A nanobody against the Dabb protein of Euzebya

The target is Dabb, a stress responsive alpha-beta barrel domain protein from Euzebya; the sequence used here may be one domain of it. The binding site spans the end of a helix, the short loop after it and the neighbouring strands.

Target sequence: MLTHIVLFDVDTPDNAEEVVRRLTEMAPKIDVVESLEVGRDVIGSDRSWQIGLIVKLADRDALDTYATHPEHVAVLEFIRAVVTRSAAVDFIS

Starting nanobody: QVQLQESGGGLVQAGGSLRLSCAASGTSSLLGIMGWYRQAPGKEREFVATIYLKGGTDYADSVKGRFTISRDNAKNTVYLQMNSLKPEDTAVYYCAVAPGLVLRSESDVAYWGQGTQVTVSS

A model of the two together, with the target as the first chain:
């Protein structure tokens, strides 16, 4: 099981809501996604990020399929236009 | 498709400055996250700096406070201002584009430039 985690900030709260909506609608269209959780931060501390994404995938091959999937690429085109910082970690368990 | 053309490399004495440029062309939706990497002789290519379309930046610890990444979105050009150069900054510097949301490791890069040589003499 590979867990793909991304934390990111975007330029406006309206765009943060739109990113969450697009990622949520994307998940059922990508067969290799075993689960996807995405949401906006509710704490708002100095160390908080605005958006958290957790994607569970079978393995590294599934991650590559996810990364290049047309539905994911379309969402990434929107996110790249609005993202101000991001970080990621991928681990196997 | 993306094409990247670096320029501005050269020979400089320690303590000096250089400004690198990277002119990008191709699919504009792929140019949102760009950055610089470098490779010293006999070493692996390493991250230097990232810039986001909206102006966010990130730097390797070894260059923080000395290097500044910037961009001119009208020209699709990214710059690296390198100040207080040290001999250990000697490397080939590569412009890079990430297709994803992170540009930090070499595996994040989809498109590389040809590289420009920076040599810092003591």
């Amino acid at each position: 099981m590979l867990t793909h985690i991304v934390l990111f900030d975007v330029d406006t709260p309206d765009n943060a809501e739109e990113v969450v909506r697009r990622l949520t609608e994307m998940a059922p269209k990508i067969d290799v996604v075993e689960s996807l959780e995405v949401g906006r931060d509710v704490i708002g501390s100095d160390r908080s990020w605005q958006i958290g994404l957790i994607v569970k995938l079978a393995d590294r091959d599934a991650l590559d399929t996810y990364a290049t999937h047309p539905e994911h690429v379309a969402v990434l085109e929107f996110i790249r236009a609005v993202v101000t910082r991001s970080a990621a970690v991928d681990f196997i368990s | 498709q993306v094409q990247l053309q670096e320029s501005g490399g050269g020979l400089v004495q320690a303590g000096g400055s250089l400004r690198l440029s990277c002119a990008a062309s191709g699919t504009s939706s792929l140019l949102g996250i760009m950055g610089w990497y470098r490779q010293a002789p006999g070493k692996e290519r390493e991250f230097v700096a990232t810039i986001y379309l909206k102006g966010g930046t990130d730097y390797a610890d070894s260059v923080k406070g000395r290097f500044t990444i910037s961009r001119d979105n009208a020209k699709n050009t990214v710059y690296l201002q390198m100040n207080s150069l040290k001999p250990e900054d000697t490397a080939v510097y590569y412009c890079a584009v990430a297709p994803g949301l992170v540009l930090r490791s070499e595996s994040d890069v989809a498109y590389w430039g040809q590289g420009t040589q920076v040599t810092v003499s003591s």

Residues are numbered sequentially along each chain, not by an antibody scheme. All structures and binding effects described here come from computation, not from measurement. Every swap is made in the nanobody, and each design is built on and compared with the best one so far, called the working design.

The first design combines Y52L and L53F in CDR2. Y52 lies against target V83, T84 and R85 and hydrogen bonds to S86, while L53 rests on target A81. Predicted affinity decreases sharply, and no reliable pose emerges. Leucine may cover the strand less well than a flat ring, or phenylalanine may be too bulky beside A81.

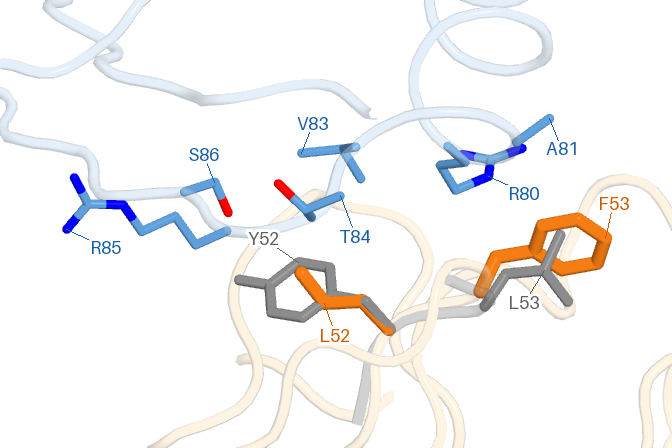
Y52L and L53F near target A81 and V83 to S86, with old side chains in gray, new ones in orange and target residues in blue. The close-ups each come from a single predicted structure, whose polar contacts are dashed; only those that persist from model to model count as bonds in the text.

The next design pairs L30S in CDR1 with L101F in CDR3. L30 only grazes target R80, whereas L101 sits against target F8, L76 and I79 and makes a backbone hydrogen bond to S86. The result is a large decrease in predicted affinity, with the binding mode uncertain. A rigid ring may fit this hydrophobic patch poorly, though L30S could also contribute.

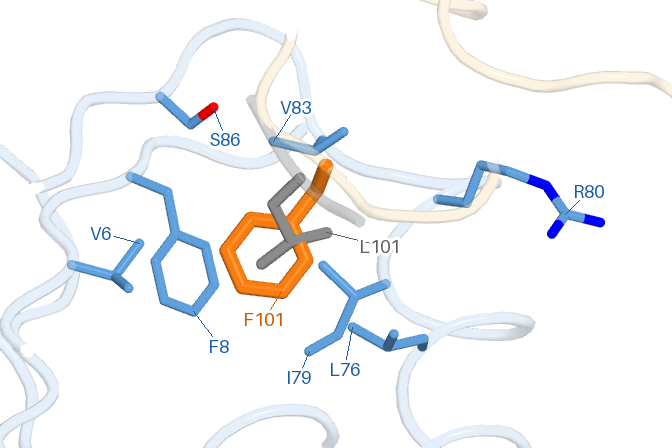
L101F among target F8, L76, I79 and S86.

Y52K, on its own, replaces the ring on target V83 to R85 with a flexible, positive chain. Predicted affinity is essentially unchanged, and the starting nanobody remains the working design. The variant adopts a different pose, however, in which K52 has no lasting target contact. The tie therefore does not show that lysine can do the tyrosine's job.

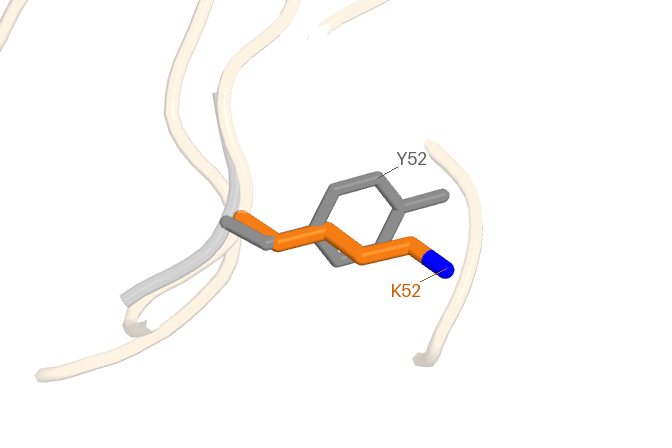
Y52K, with the old binder laid onto the new pose and no target residue close enough to draw.

L30I rearranges the CDR1 side chain that brushes target R80. Predicted affinity decreases, and the pose becomes uncertain. So slight a contact does not explain the loss; branching next to the backbone may alter the shape of the loop.

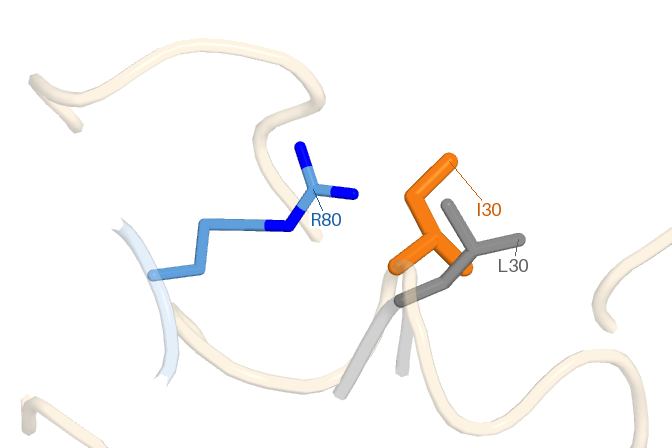
L30I beside target R80.

L101Y puts a ring and a hydroxyl where leucine meets target F8, L76 and I79. Predicted affinity decreases steeply, with no dependable pose. Since this swap stands alone, it suggests that the patch has little room for a large aromatic group.

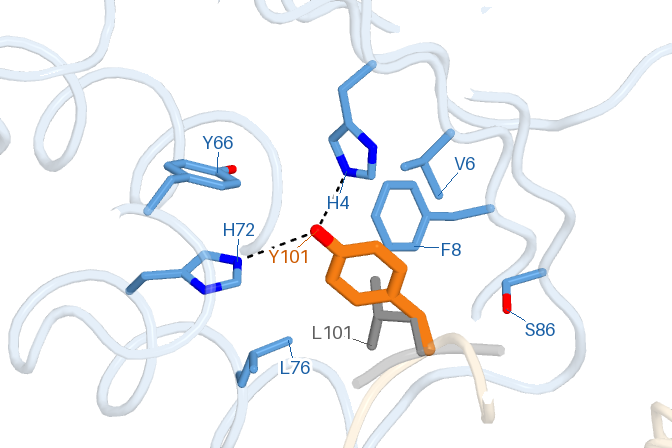
L101Y with target V6, F8, Y66, H72 and L76.

L53I and L101E together change the leucine on target A81 and the leucine in the hydrophobic patch. A large decrease in predicted affinity follows, and the complex is poorly defined. Burying a carboxylate among nonpolar side chains is a likely cost, although L53I cannot be cleared.

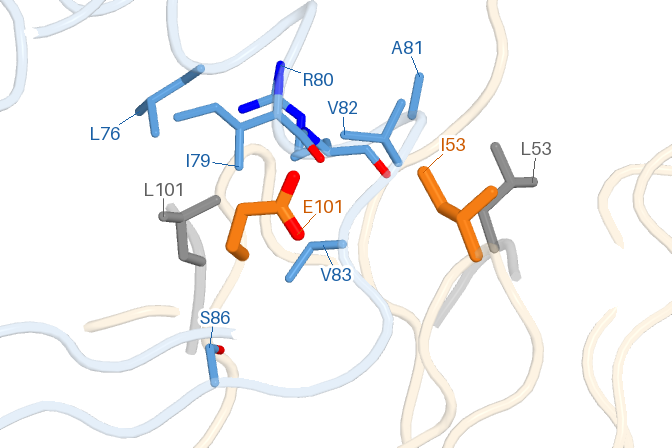
L101E and L53I laid onto the earlier pose, near target L76, I79 and A81.

Another design joins L53N to K54W. L53 covers target A81, and K54 lies along target D11, V82 and T84, forming a salt bridge with D11. Predicted affinity decreases markedly, and no convincing pose is found. Asparagine may be too polar for the methyl group of A81, or tryptophan too large for this edge of the site.

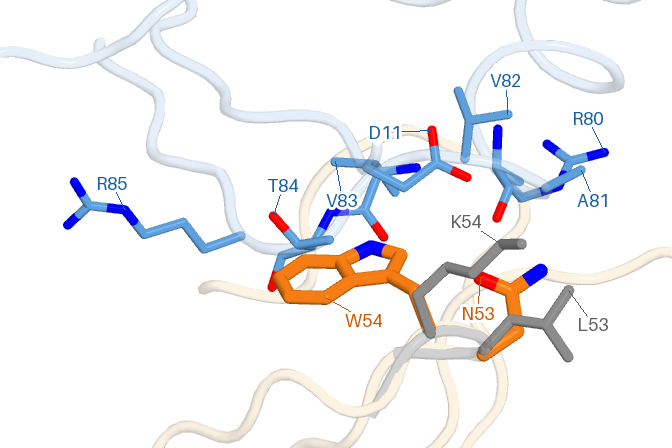
K54W and L53N laid onto the earlier pose, near target D11, A81, V82 and T84.

S29V and V102A alter two separate loops. S29 touches target E77 and hydrogen bonds through its backbone to R80; V102 lies on target S86 and A87. Here predicted affinity decreases, leaving the pose in doubt. Valine may be a poorer neighbour than serine for the charged E77, and alanine would cover less of the strand.

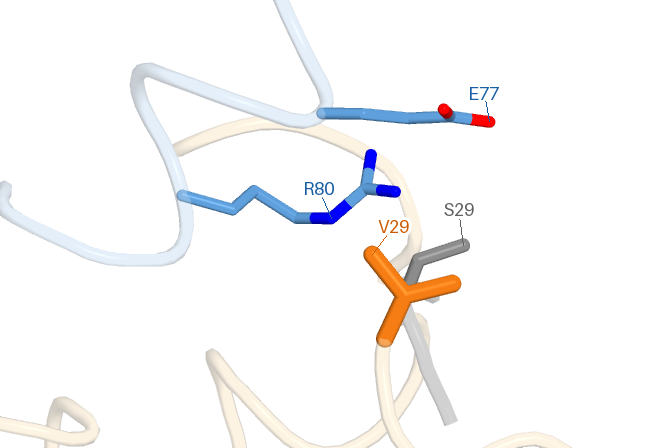
S29V beside target E77 and R80.

Within CDR1, L30N accompanies I33F. Both original residues meet target R80, L30 lightly and I33 more fully. Predicted affinity decreases greatly, without a well-defined pose. The ring could crowd the end of the helix, or the loop could depend on a leucine at 30.

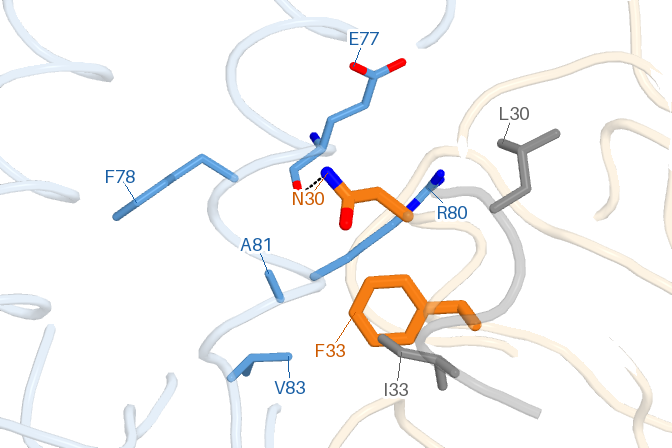
I33F and L30N near target E77, R80 and V83.

Y52F and L101I come next. The first removes the hydroxyl from the tyrosine that lies on target V83 to R85 and bonds to S86; the second reshapes the leucine on target F8, L76 and I79. Predicted affinity increases, and this becomes the working design. F52 lies along V83 to S86 without the hydrogen bonds. I101 keeps F8, I79 and the backbone bond to S86, but trades L76 for target V6. Isoleucine may fit the strand side of the patch better, though the gain belongs to the pair.

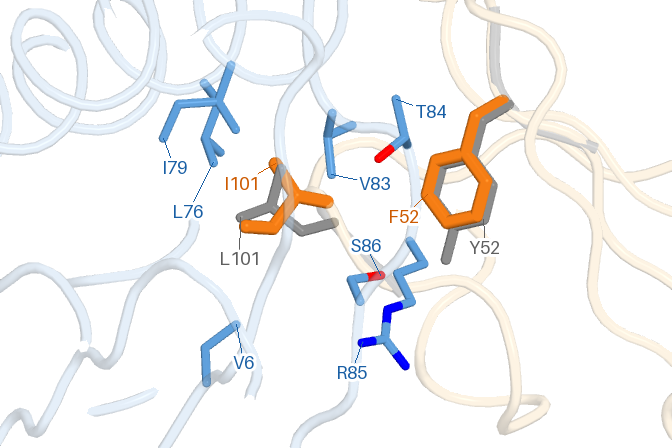
L101I and Y52F with target V6, L76, I79 and V83 to S86.

On this background, K54V replaces the lysine that pairs with target D11 and touches V82 and T84. Predicted affinity decreases heavily, and the pose is unreliable. Valine cannot form the salt bridge, but its branching may matter more, since it restricts the backbone of a short loop.

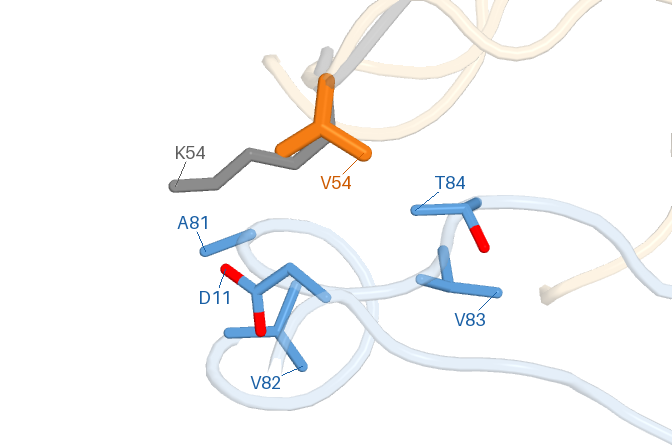
K54V laid onto the earlier pose, near target D11, V82 and T84.

S29I and I33V enlarge the residue at target E77 and shorten the one now touching target R80 and V83. The decrease in predicted affinity is large, with no settled pose. A branched, nonpolar residue may again be unwelcome at 29, or valine at 33 may fall short of V83.

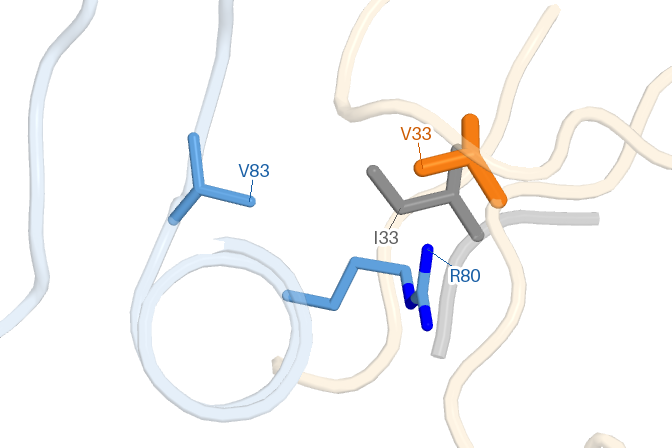
I33V near target R80 and V83.

G32F adds a ring to a CDR1 glycine that scarcely reaches target R80. Predicted affinity decreases sharply, and the nanobody cannot be placed with confidence. There may be no room for the ring, or the loop may need the backbone angles that glycine allows.

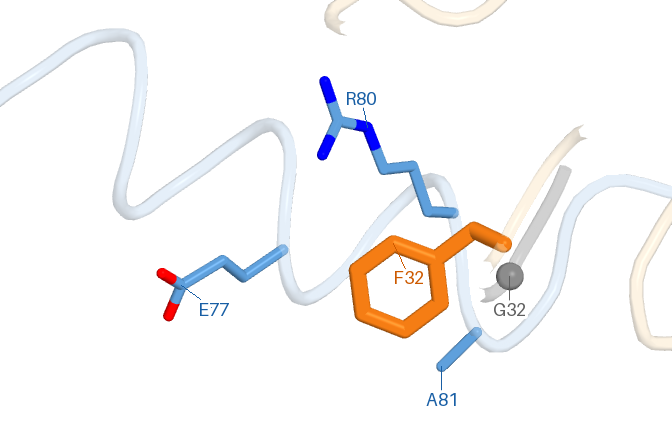
G32F near target E77, R80 and A81.

P99A removes the proline ring from a CDR3 residue whose backbone hydrogen bonds to target R80. Predicted affinity increases greatly, and the swap joins the working design. A99 only brushes target L76 and R80, so its contacts do not explain the gain. Releasing the proline's constraint may let CDR3 settle better against the site.

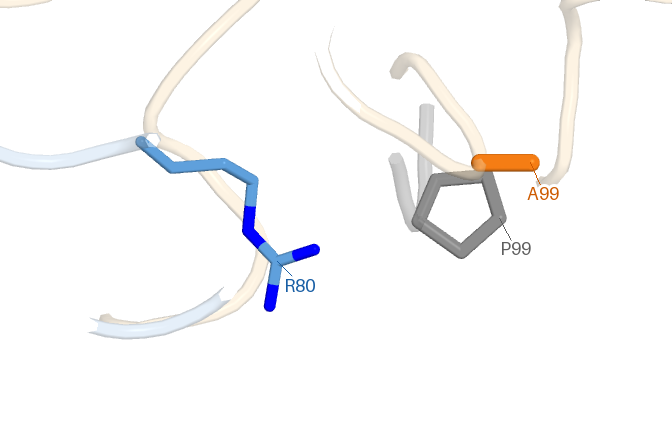
P99A beside target R80.

F52L is then combined with V102A, reducing the residues that cover target V83 to S86 and target S86 and A87. Predicted affinity shows a large decrease, and the pose is unresolved. Each swap has already appeared in a losing pair, but neither has been tested alone. Both probably leave the strand less well covered.

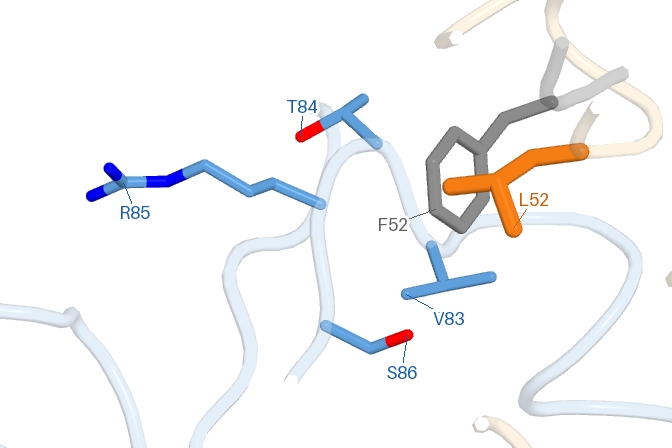
F52L along target V83 to S86.

K54A and E106V remove two charges: the lysine that bridges to target D11 and touches V82 and T84, and a CDR3 glutamate with no regular target contact. Predicted affinity increases, and both swaps are carried forward. A54 rests on V82 alone, while V106 still makes no consistent contact. The contacts do not show which swap helps, but the salt bridge is dispensable in this design. The earlier loss with K54V may thus reflect shape more than charge.

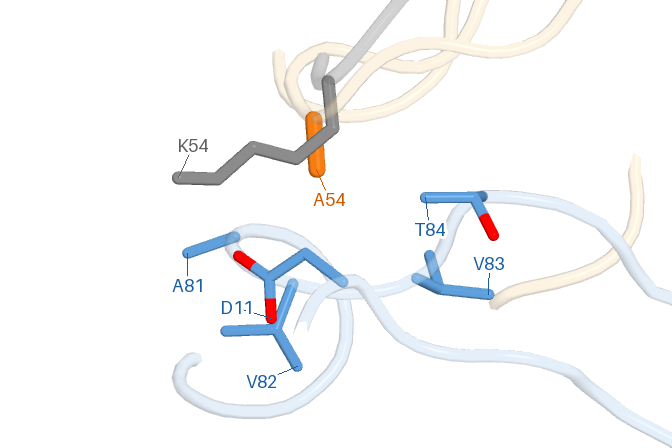
K54A near target D11, V82 and T84.

F52H and V102Y put polar rings in place of the phenylalanine on target V83 to R85 and the valine on target S86 and A87. Predicted affinity decreases steeply, with no trustworthy pose. Histidine offers less nonpolar surface, and tyrosine may be too large to lie against the strand; either could be responsible.

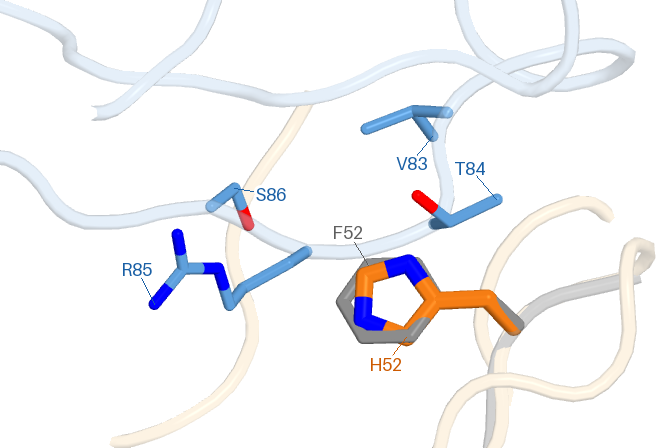
F52H laid onto the earlier pose, along target V83 to S86.

I33V is paired with I101L, which restores the original leucine. I33 touches target V83, and I101 contacts target V6, F8 and I79, with its backbone bonded to S86. Predicted affinity decreases substantially, and the pose is unclear. The loss is large for such conservative swaps, suggesting that exact shape matters at one or both positions.

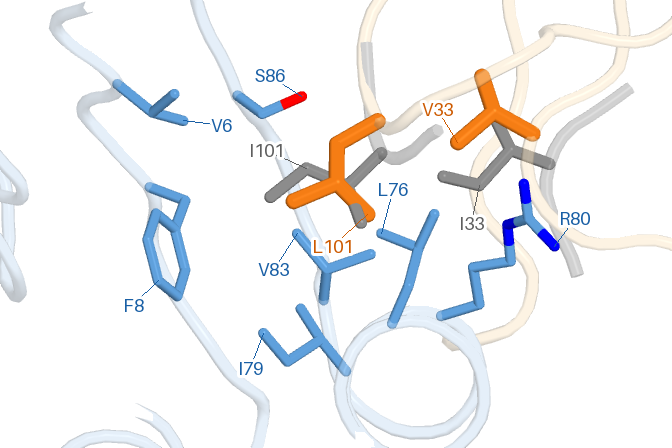
I101L and I33V with target V6, F8, I79 and V83.

L30E and A54G charge the residue that skims target R80 and remove the methyl group resting on target V82. There is a large decrease in predicted affinity. E30 forms no steady contact, even with the oppositely charged R80, and G54 only grazes target D11 and A81 to T84. Glycine may loosen CDR2 as well as giving up the packing, and CDR1 may miss its leucine.

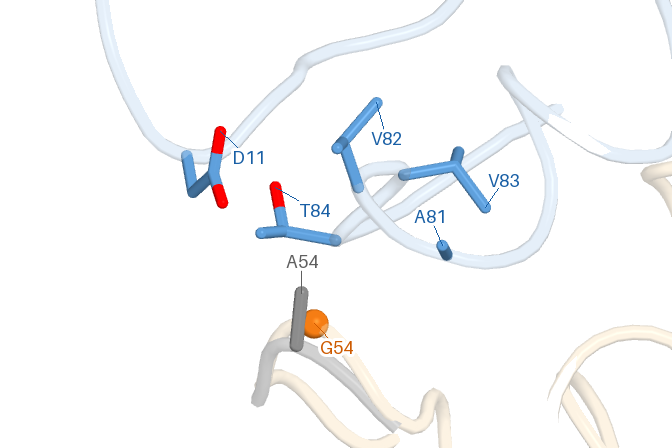
A54G near target D11 and A81 to T84.

The best design overall carries Y52F, K54A, P99A, L101I and E106V. Its predicted affinity is far higher than that of the starting nanobody, and its modelled interface is confident, with A99 making a backbone hydrogen bond to target R80.

Final nanobody: QVQLQESGGGLVQAGGSLRLSCAASGTSSLLGIMGWYRQAPGKEREFVATIFLAGGTDYADSVKGRFTISRDNAKNTVYLQMNSLKPEDTAVYYCAVAAGIVLRSVSDVAYWGQGTQVTVSS

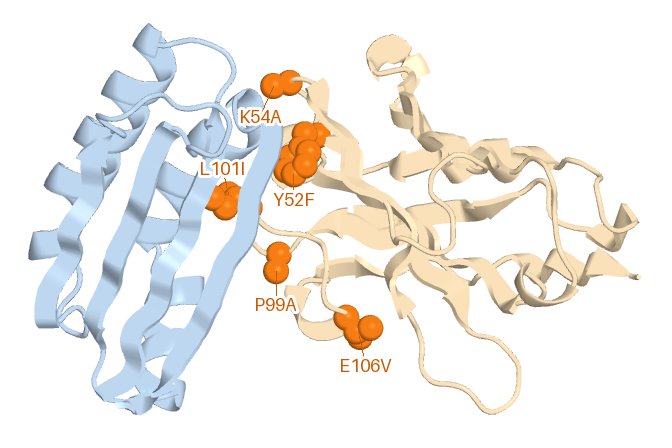
The whole final complex, with the target in pale blue, the binder in pale orange and side chains that differ from the start as orange spheres.

The predictions favor a binder that meets this target with closely fitted nonpolar side chains and backbone hydrogen bonds to target R80 and S86. Binder position 101 is best served by isoleucine against target V6, F8 and I79; designs with an aromatic or acidic residue there fare poorly. The target strand from T84 to A87, with V83 before it, suits phenylalanine at binder position 52 and valine at 102. Alanine is favored over proline at 99, and a small alanine on target V82 suffices at 54, without a salt bridge.

The predictions also favor keeping binder S29 on target E77, I33 on V83 and L53 on A81, although these were changed only in pairs. They argue against valine at binder position 54, bulk at G32 and replacing L30, even though those two CDR1 residues hardly touch the target.